User: The target is the MTTase N-terminal domain-containing protein from Bacillota.

Target sequence: MNNGYKVGLYTLGCKVSLYETEAIAERFAEVGYTVVPFDTPADVYVINTCTVTAESDAKSRKYIRRAIRNNPNAVVIVIGCYSQRSPEEVALIKGVSAVLGTQDKLSSVEIATRLLETRAEDCLVSAPPLDGA

Starting minibinder: NEEDMSLEELIEALKEIIKEFEEKKGEYEEYKRLIRNLKIILEILSNKESGKMAMAALLIRMKAILKEN

Backbone model:
Amino acid sequence: MNNGYKVGLYTLGCKVSLYETEAIAERFAEVGYTVVPFDTPADVYVINTCTVTAESDAKSRKYIRRAIRNNPNAVVIVIGCYSQRSPEEVALIKGVSAVLGTQDKLSSVEIATRLLETRAEDCLVSAPPLDGA
Amino acid sequence: NEEDMSLEELIEALKEIIKEFEEKKGEYEEYKRLIRNLKIILEILSNKESGKMAMAALLIRMKAILKEN
């Protein structure tokens, strides 16, 4: 099934983070998203951060800002170690829609879908409400 | 600080800042979407103990935005 939305995902760090990102991508695909390369226009970006050092944190911020530049109107969700350790730093990056901890990474799918459906309703002033969340 | 707040405290603080934003900025189109998004995220996360960190981050962001305007 296809819901007409695209999602780009990026992982900074290790094999464990890659497995997490693959699971998230699969869940997005299951609800109808088209998974696209991170450096292409998408409706949702998920950045899975894995940081041990200040240099890694700076790299995480660079990729978060790159997603925002790719589509300033996209839903941008940040997860992983950097967001878990320093959520306030990530929350203050202009354009980030949500910062999720390790235990909530699959909530990214519901949050992104609900936010996008609300935006679609705004553009279709006379349209009937969309089904589901 | 926000990271030390309980789940219930975070939910109440977010509800209060939403109300303040609606009172002060609710007529501006750019903030109507922000308020709506905040309510959606709060609804999704408020029944999850694991959502405290995400809600604390959201509260920090909302306070920063309100301070700028």

All structures and binding outcomes here are computed predictions, untested by experiment.

What happens with valine in place of the binder's Met53?

Reply: This variant is predicted to bind more tightly and becomes the running best. In helix 3, methionine rests against the target's Pro87, Val99 and Leu100. Valine keeps Pro87 and trades the others for Gln84 and Gly101, while binder Leu45 gains contact with target Ile111. The shorter nonpolar side chain may let the helix settle better.

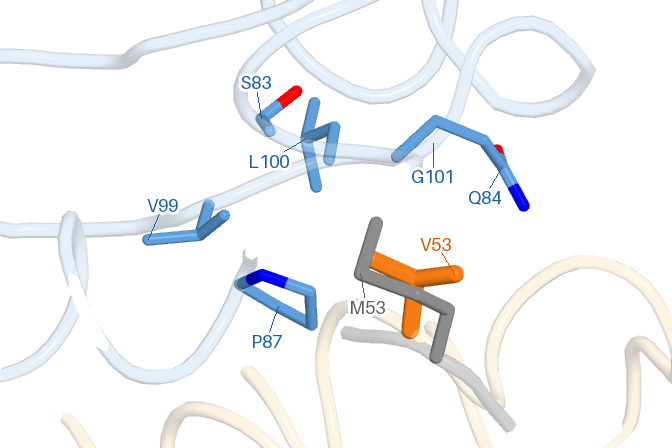
Valine (orange) in place of Met53 (gray), with target residues including Gln84, Pro87 and Gly101 in blue. These views use one predicted model apiece and draw its polar contacts as dashes; the description keeps to bonds found in a majority of the models.

User: What about glutamate in place of Ile40, with isoleucine in place of Lys48?

Reply: Predicted binding is far weaker, and no reliable pose emerges. Ile40, in helix 2, lies against the target's Arg114, Leu115 and Thr118, and the loop residue Lys48 hydrogen-bonds to target Ser107. Putting charge into a packed site or losing that bond could be responsible.

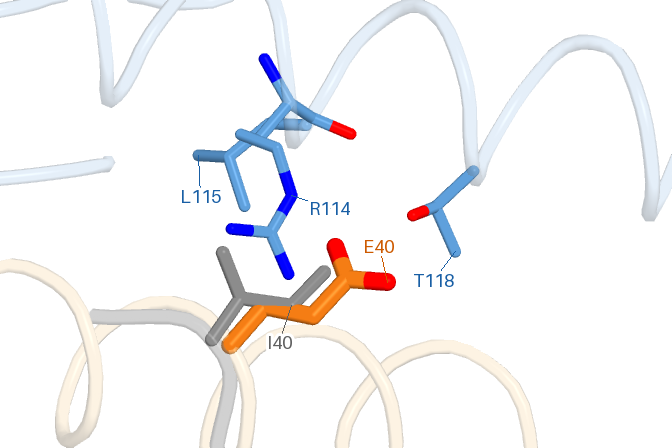
Glutamate in place of Ile40, overlaid on the earlier pose beside target Arg114, Leu115 and Thr118.

User: And glutamate in place of Ile44?

Reply: It comes out behind in the prediction, with its placement uncertain. Ile44, in helix 2, nestles against the target's Glu110, Ile111 and Arg114. Glutamate probably sacrifices nonpolar packing while bringing a like charge toward Glu110.

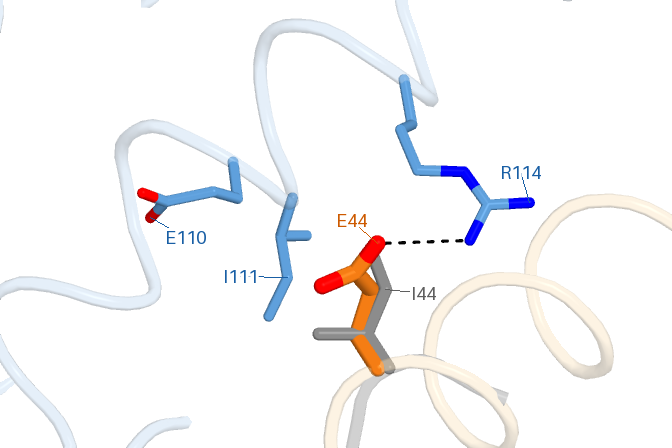
Glutamate in place of Ile44, with target Glu110, Ile111 and Arg114.

User: How does alanine in place of Lys19 fare?

Reply: Predicted binding is essentially unchanged, so the running best keeps lysine. Neither residue at this helix 1 position makes lasting contact with the target, which likely explains the indifference.

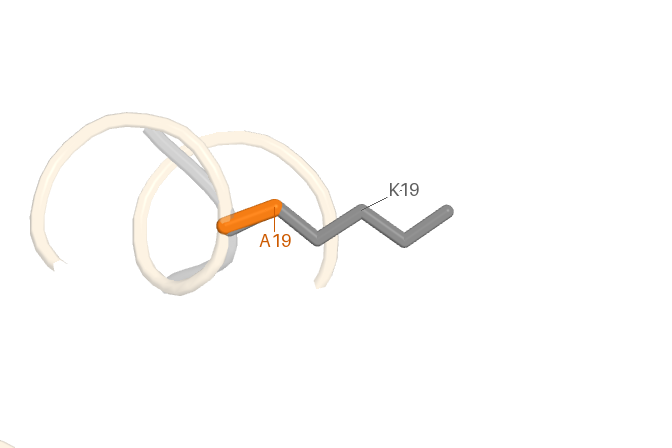
Alanine in place of Lys19, with no target residue close enough to show.

User: What about serine in place of Glu43 and alanine in place of Ile44?

Reply: Together they are predicted to diminish binding, leaving no dependable pose. Serine cannot reproduce Glu43's salt bridge to target Arg114, and alanine offers less packing surface than isoleucine. Either loss could loosen helix 2.

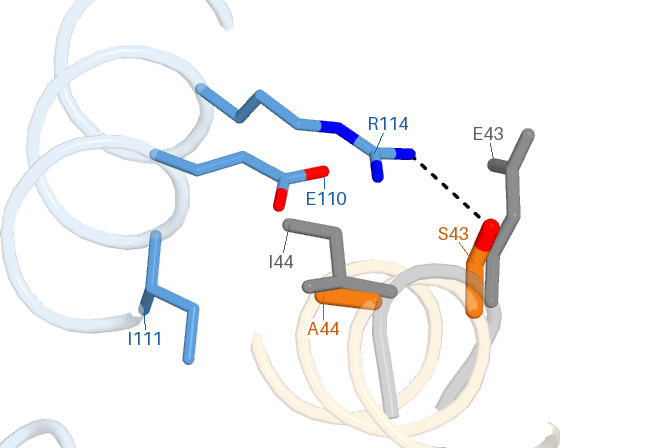
Serine in place of Glu43 and alanine in place of Ile44, with target Glu110, Ile111 and Arg114.

User: And alanine in place of Ser46, with arginine in place of Ala56?

Reply: This variant comes out ahead in the prediction, and both substitutions carry forward. Loop position 46 has no persistent target contact either way. In helix 3, Arg56 just grazes target Pro87, which alanine does not engage, and binder Glu3 no longer sits near the like-charged target Glu88. Added reach or reduced repulsion may help, but neither substitution can be credited alone.

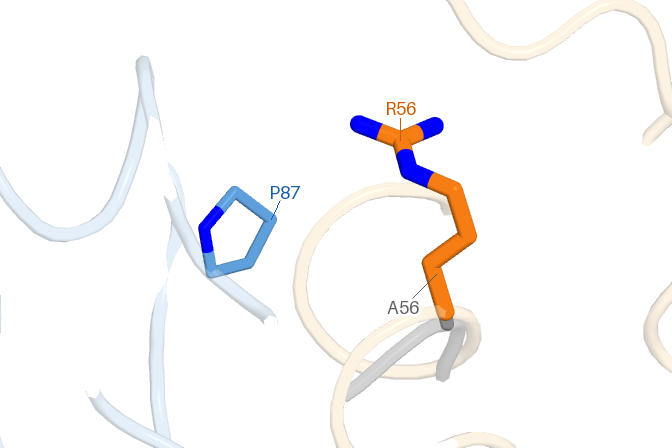
Arginine in place of Ala56, with target Pro87.

User: What does threonine in place of Ala54 do?

Reply: It is predicted to diminish binding sharply. Ala54, in helix 3, brushes the target's Val99 and Leu100, whereas the variant cannot be placed reliably. A branched side chain may be hard to accommodate as this design sits.

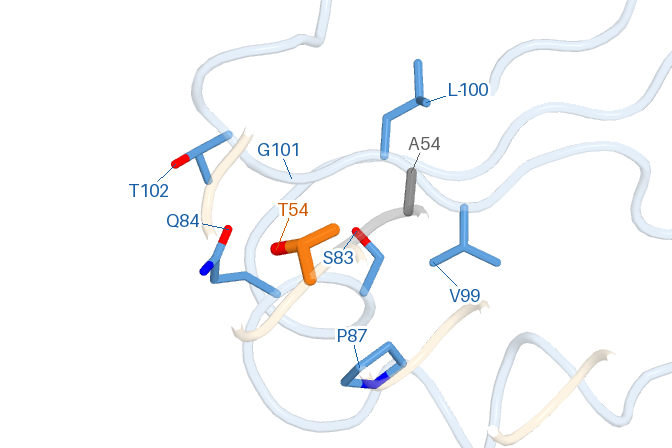
Threonine in place of Ala54, overlaid on the earlier pose near target Val99, Leu100 and Gly101.

User: And proline in place of Leu34?

Reply: Proline is predicted to boost binding and joins the running best. Neither residue at this helix 2 position steadily touches the target. Elsewhere, binder Arg56 now packs against target Pro87 and forms a salt bridge with Glu88. Binder Arg33 meets target Arg119, while binder Lys48 loses its bond to target Ser107. Proline usually disturbs helices, so it may act indirectly by adjusting the binder's shape.

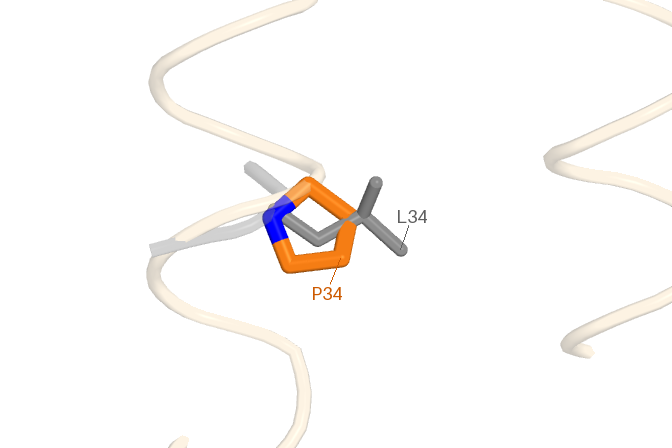
Proline in place of Leu34, with no target residue close enough to show.

User: What about arginine in place of Leu38?

Reply: The variant is predicted to bind more weakly. This helix 2 position has no stable target contact before or after, but others shift. Binder Ile41, Leu45 and Ser50 lose packing against target Ala98, Asp104 and Gln103, respectively, while binder Ile44, Lys48 and Ala54 gain contacts. The mixed exchange does not clearly explain the result.

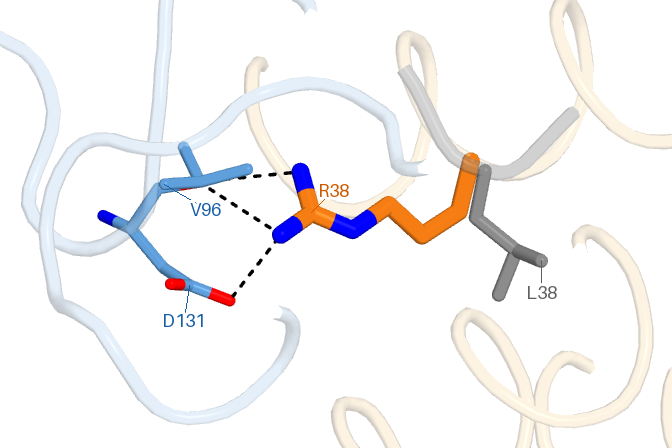
Arginine in place of Leu38, with target Val96 and Asp131.

User: How about glycine in place of Glu43 and alanine in place of Leu45?

Reply: The pair comes out behind in the prediction. Helix 2 gives up Glu43's salt bridge to target Arg114 and Leu45's packing against target Asp104. Binder Ser50 and Gly51 also lose their hydrogen bonds to Asp104. The gains, including a salt bridge from binder Lys48 to that aspartate, apparently do not compensate.

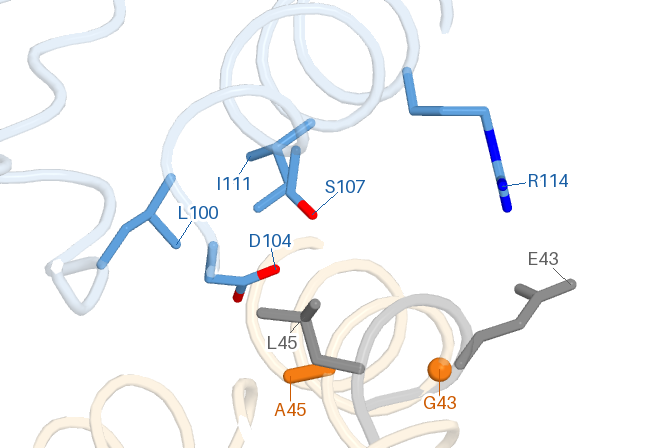
Glycine in place of Glu43 and alanine in place of Leu45, with target residues including Asp104 and Arg114.

User: And tryptophan in place of Ile40, with tyrosine in place of Leu45?

Reply: Modelled binding is much weaker, without a trustworthy pose. Ile40 fits against the target's Arg114 and Leu115, and Leu45 against its Asp104. Aromatic rings may be too bulky for one or both sites.

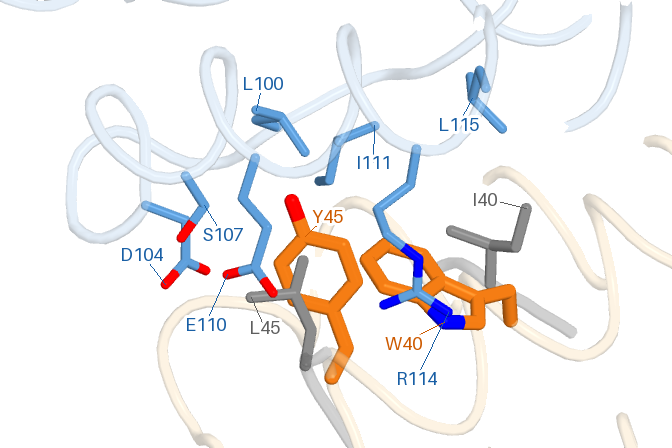
Tryptophan in place of Ile40 and tyrosine in place of Leu45, overlaid on the earlier pose near target Asp104, Arg114 and Leu115.

User: What about tyrosine in place of Ala57 and valine in place of Arg61?

Reply: This variant falls far behind in the prediction, its position unresolved. In helix 3, Ala57 tucks against the target's Pro87 and Val99, and Arg61 hydrogen-bonds to the target backbone at Ala91 and Val96. Tyrosine may crowd the first site, and valine's side chain cannot make those bonds.

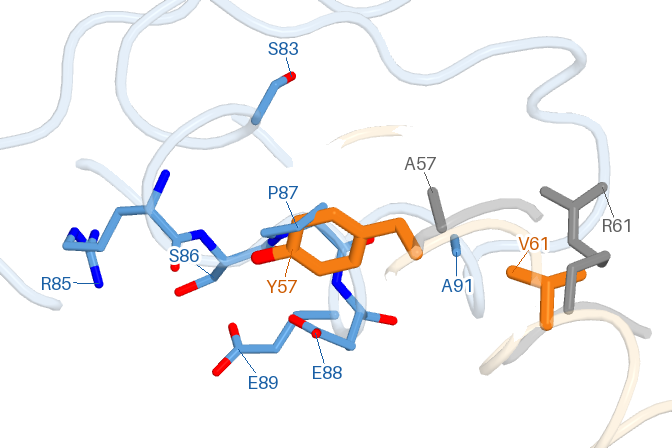
Tyrosine in place of Ala57 and valine in place of Arg61, overlaid on the earlier pose near target Pro87, Glu88 and Ala91.

User: And proline in place of Ile60?

Reply: It is predicted to bind far more weakly, with no convincing pose. Ile60 leans on the target's Glu88 and Leu92. Proline lacks the backbone hydrogen that helical bonding uses, so it may distort this contact-bearing stretch of helix 3.

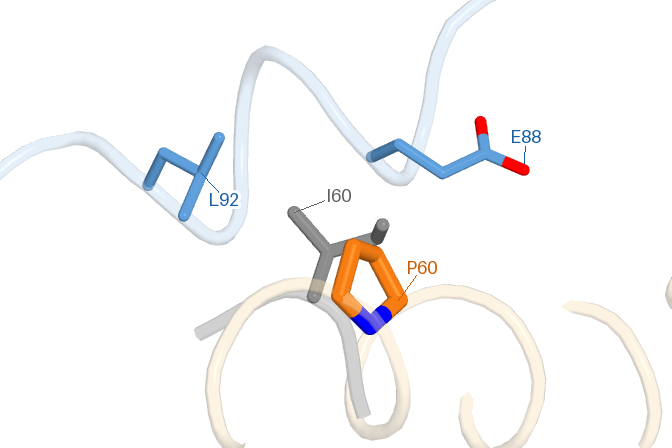
Proline in place of Ile60, with target Glu88 and Leu92.

User: What comes of aspartate in place of Glu3 and alanine in place of Val53?

Reply: They are predicted to diminish binding greatly, and the binder's placement becomes unclear. Glu3, in a loop, only skims target Glu88, whereas Val53 sits against the target's Gln84, Pro87 and Gly101. Lost valine packing is a plausible cause, though the pair does not isolate it.

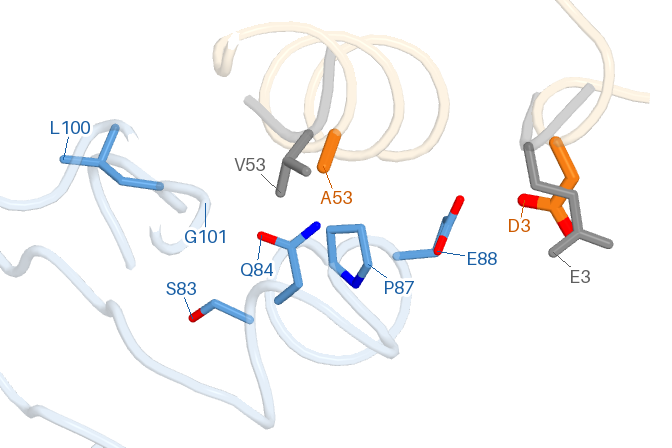
Aspartate in place of Glu3 and alanine in place of Val53, overlaid on the earlier pose near target Gln84, Pro87 and Glu88.

User: How does valine in place of Gly51 fare?

Reply: The prediction puts it far behind, with no settled pose. Gly51, early in helix 3, hydrogen-bonds through its backbone to target Asp104. A branched side chain probably obstructs that close approach.

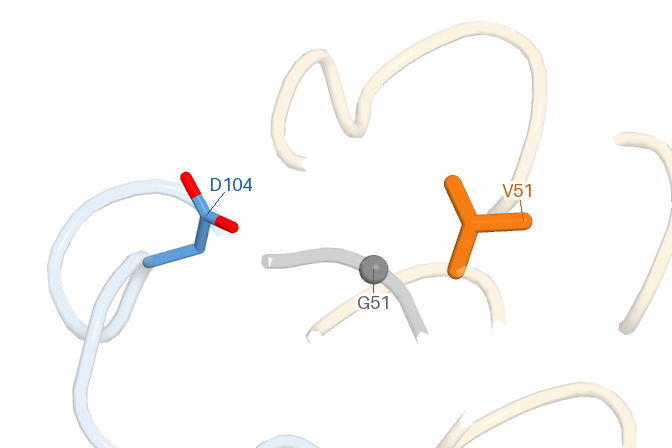
Valine in place of Gly51, with target Asp104.

User: What about threonine in place of Ala54 together with alanine in place of Ile60?

Reply: This variant is predicted to bind more tightly and becomes the running best. Thr54 turns a glancing contact into a hydrogen bond with the backbone of target Val99. Ala60 keeps target Glu88 but releases Leu92, and binder Arg56 adds packing against Glu88. Since threonine alone falls far behind in the earlier prediction, its effect appears to depend on context. The smaller Ala60 may let helix 3 make room for it, though Pro34 is also present now and could contribute.

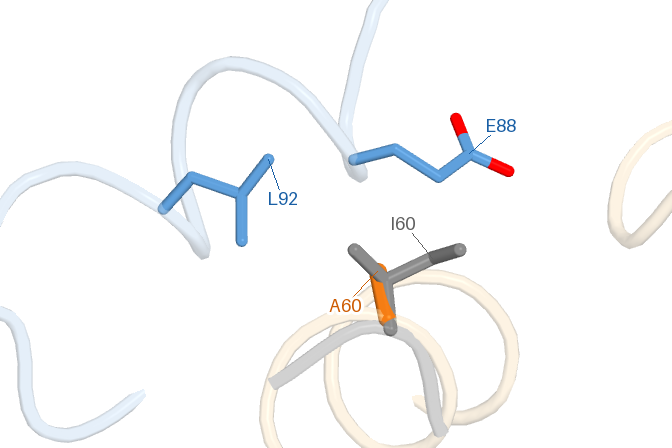
Alanine in place of Ile60, with target Glu88 and Leu92.

User: And arginine in place of Ser50?

Reply: Predicted binding weakens greatly, and no pose is dependable. Ser50, in helix 3, touches target Gln103 and hydrogen-bonds to Asp104. Arginine complements the aspartate's charge but may be too long for a site where serine fits closely.

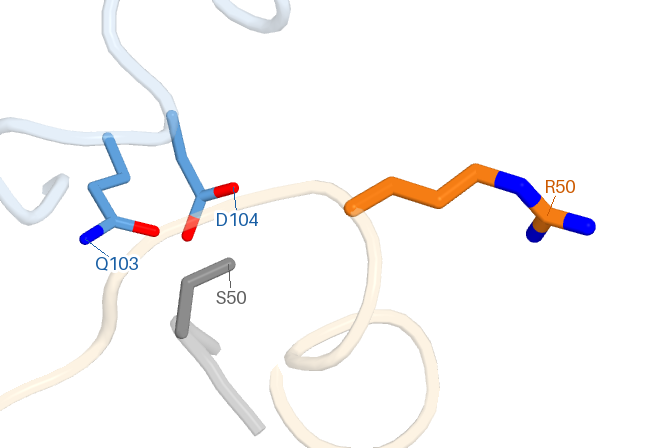
Arginine in place of Ser50, overlaid on the earlier pose beside target Gln103 and Asp104.

User: What does glutamine in place of Arg56 do?

Reply: It comes out far behind in the prediction and cannot be positioned with confidence. Arg56 lies along the target's Pro87 and Glu88, forming a salt bridge with the latter. Glutamine is shorter and neutral, which suggests that charge, reach or both matter here.

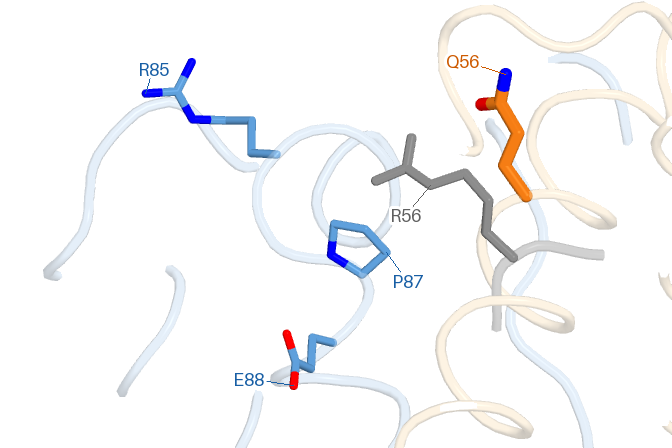
Glutamine in place of Arg56, with target Arg85, Pro87 and Glu88.

User: And threonine in place of Leu14, with arginine in place of Ser50?

Reply: The variant is predicted to bind much more weakly. Position 14, in helix 1, makes no sustained target contact either way. Arg50 merely brushes the target's Gln103 and Asp104, without serine's hydrogen bond, and binder Thr54 loses its bond to target Val99. Arginine alone already causes a large predicted loss, so it could account for this one.

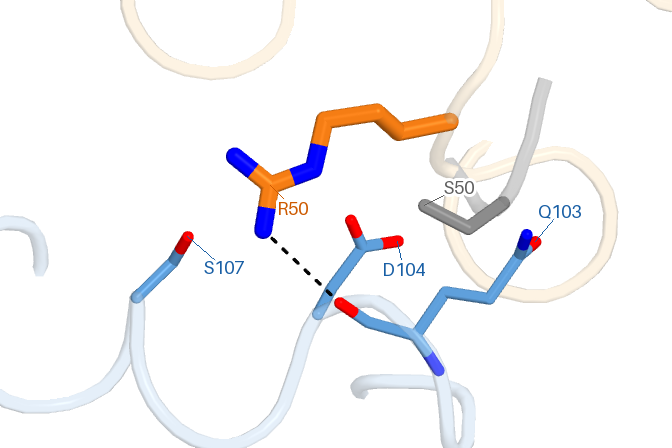
Arginine in place of Ser50, with target Gln103, Asp104 and Ser107.

User: Which design is best overall?

Reply: It is the one carrying Pro34, Ala46, Val53, Thr54, Arg56 and Ala60. It is predicted to bind far more tightly than the start, with a confidently modelled interface.

Its sequence is: NEEDMSLEELIEALKEIIKEFEEKKGEYEEYKRPIRNLKIILEILANKESGKVTMRALLARMKAILKEN

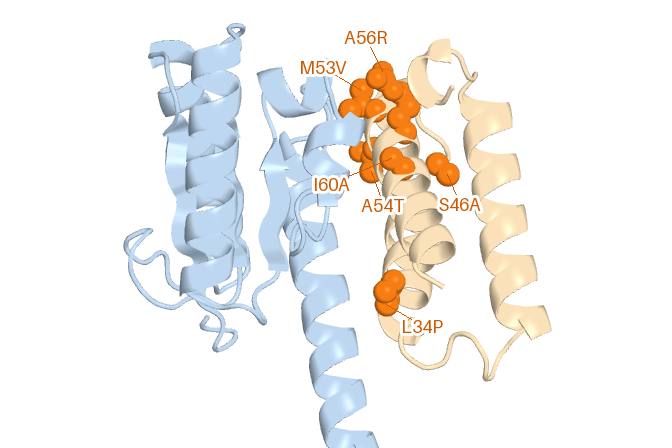
The final complex, with the target pale blue, the binder pale orange and side chains that differ from the start as orange spheres.

User: What does this target want from a binder?

Reply: The predictions favor an interface carried by helices 2 and 3. On helix 2, they favor medium-sized nonpolar side chains at 40 and 44, against the target's Leu115 and Ile111. These are flanked by salt bridges from binder Glu43 to target Arg114 and from binder Arg36 to target Asp122, though position 36 is never varied.

On helix 3, they favor small residues, Ser50 and Gly51, hydrogen-bonding to target Asp104, and compact Val53 and Ala57 around target Pro87. Arginine suits position 56, opposite target Glu88, and position 61, where it reaches the target backbone. Thr54 adds another backbone bond, but is favored only in the design that also has Ala60 and Pro34.

The predictions disfavor negative charge at 44, bulk at 50 or 51, glutamine at 56, proline at 60 and arginine at 38. Less certainly, because the evidence comes from paired substitutions, they also argue against charge at 40, aromatic rings at 40, 45 or 57, and trimming Glu43, Leu45, Val53 or Arg61.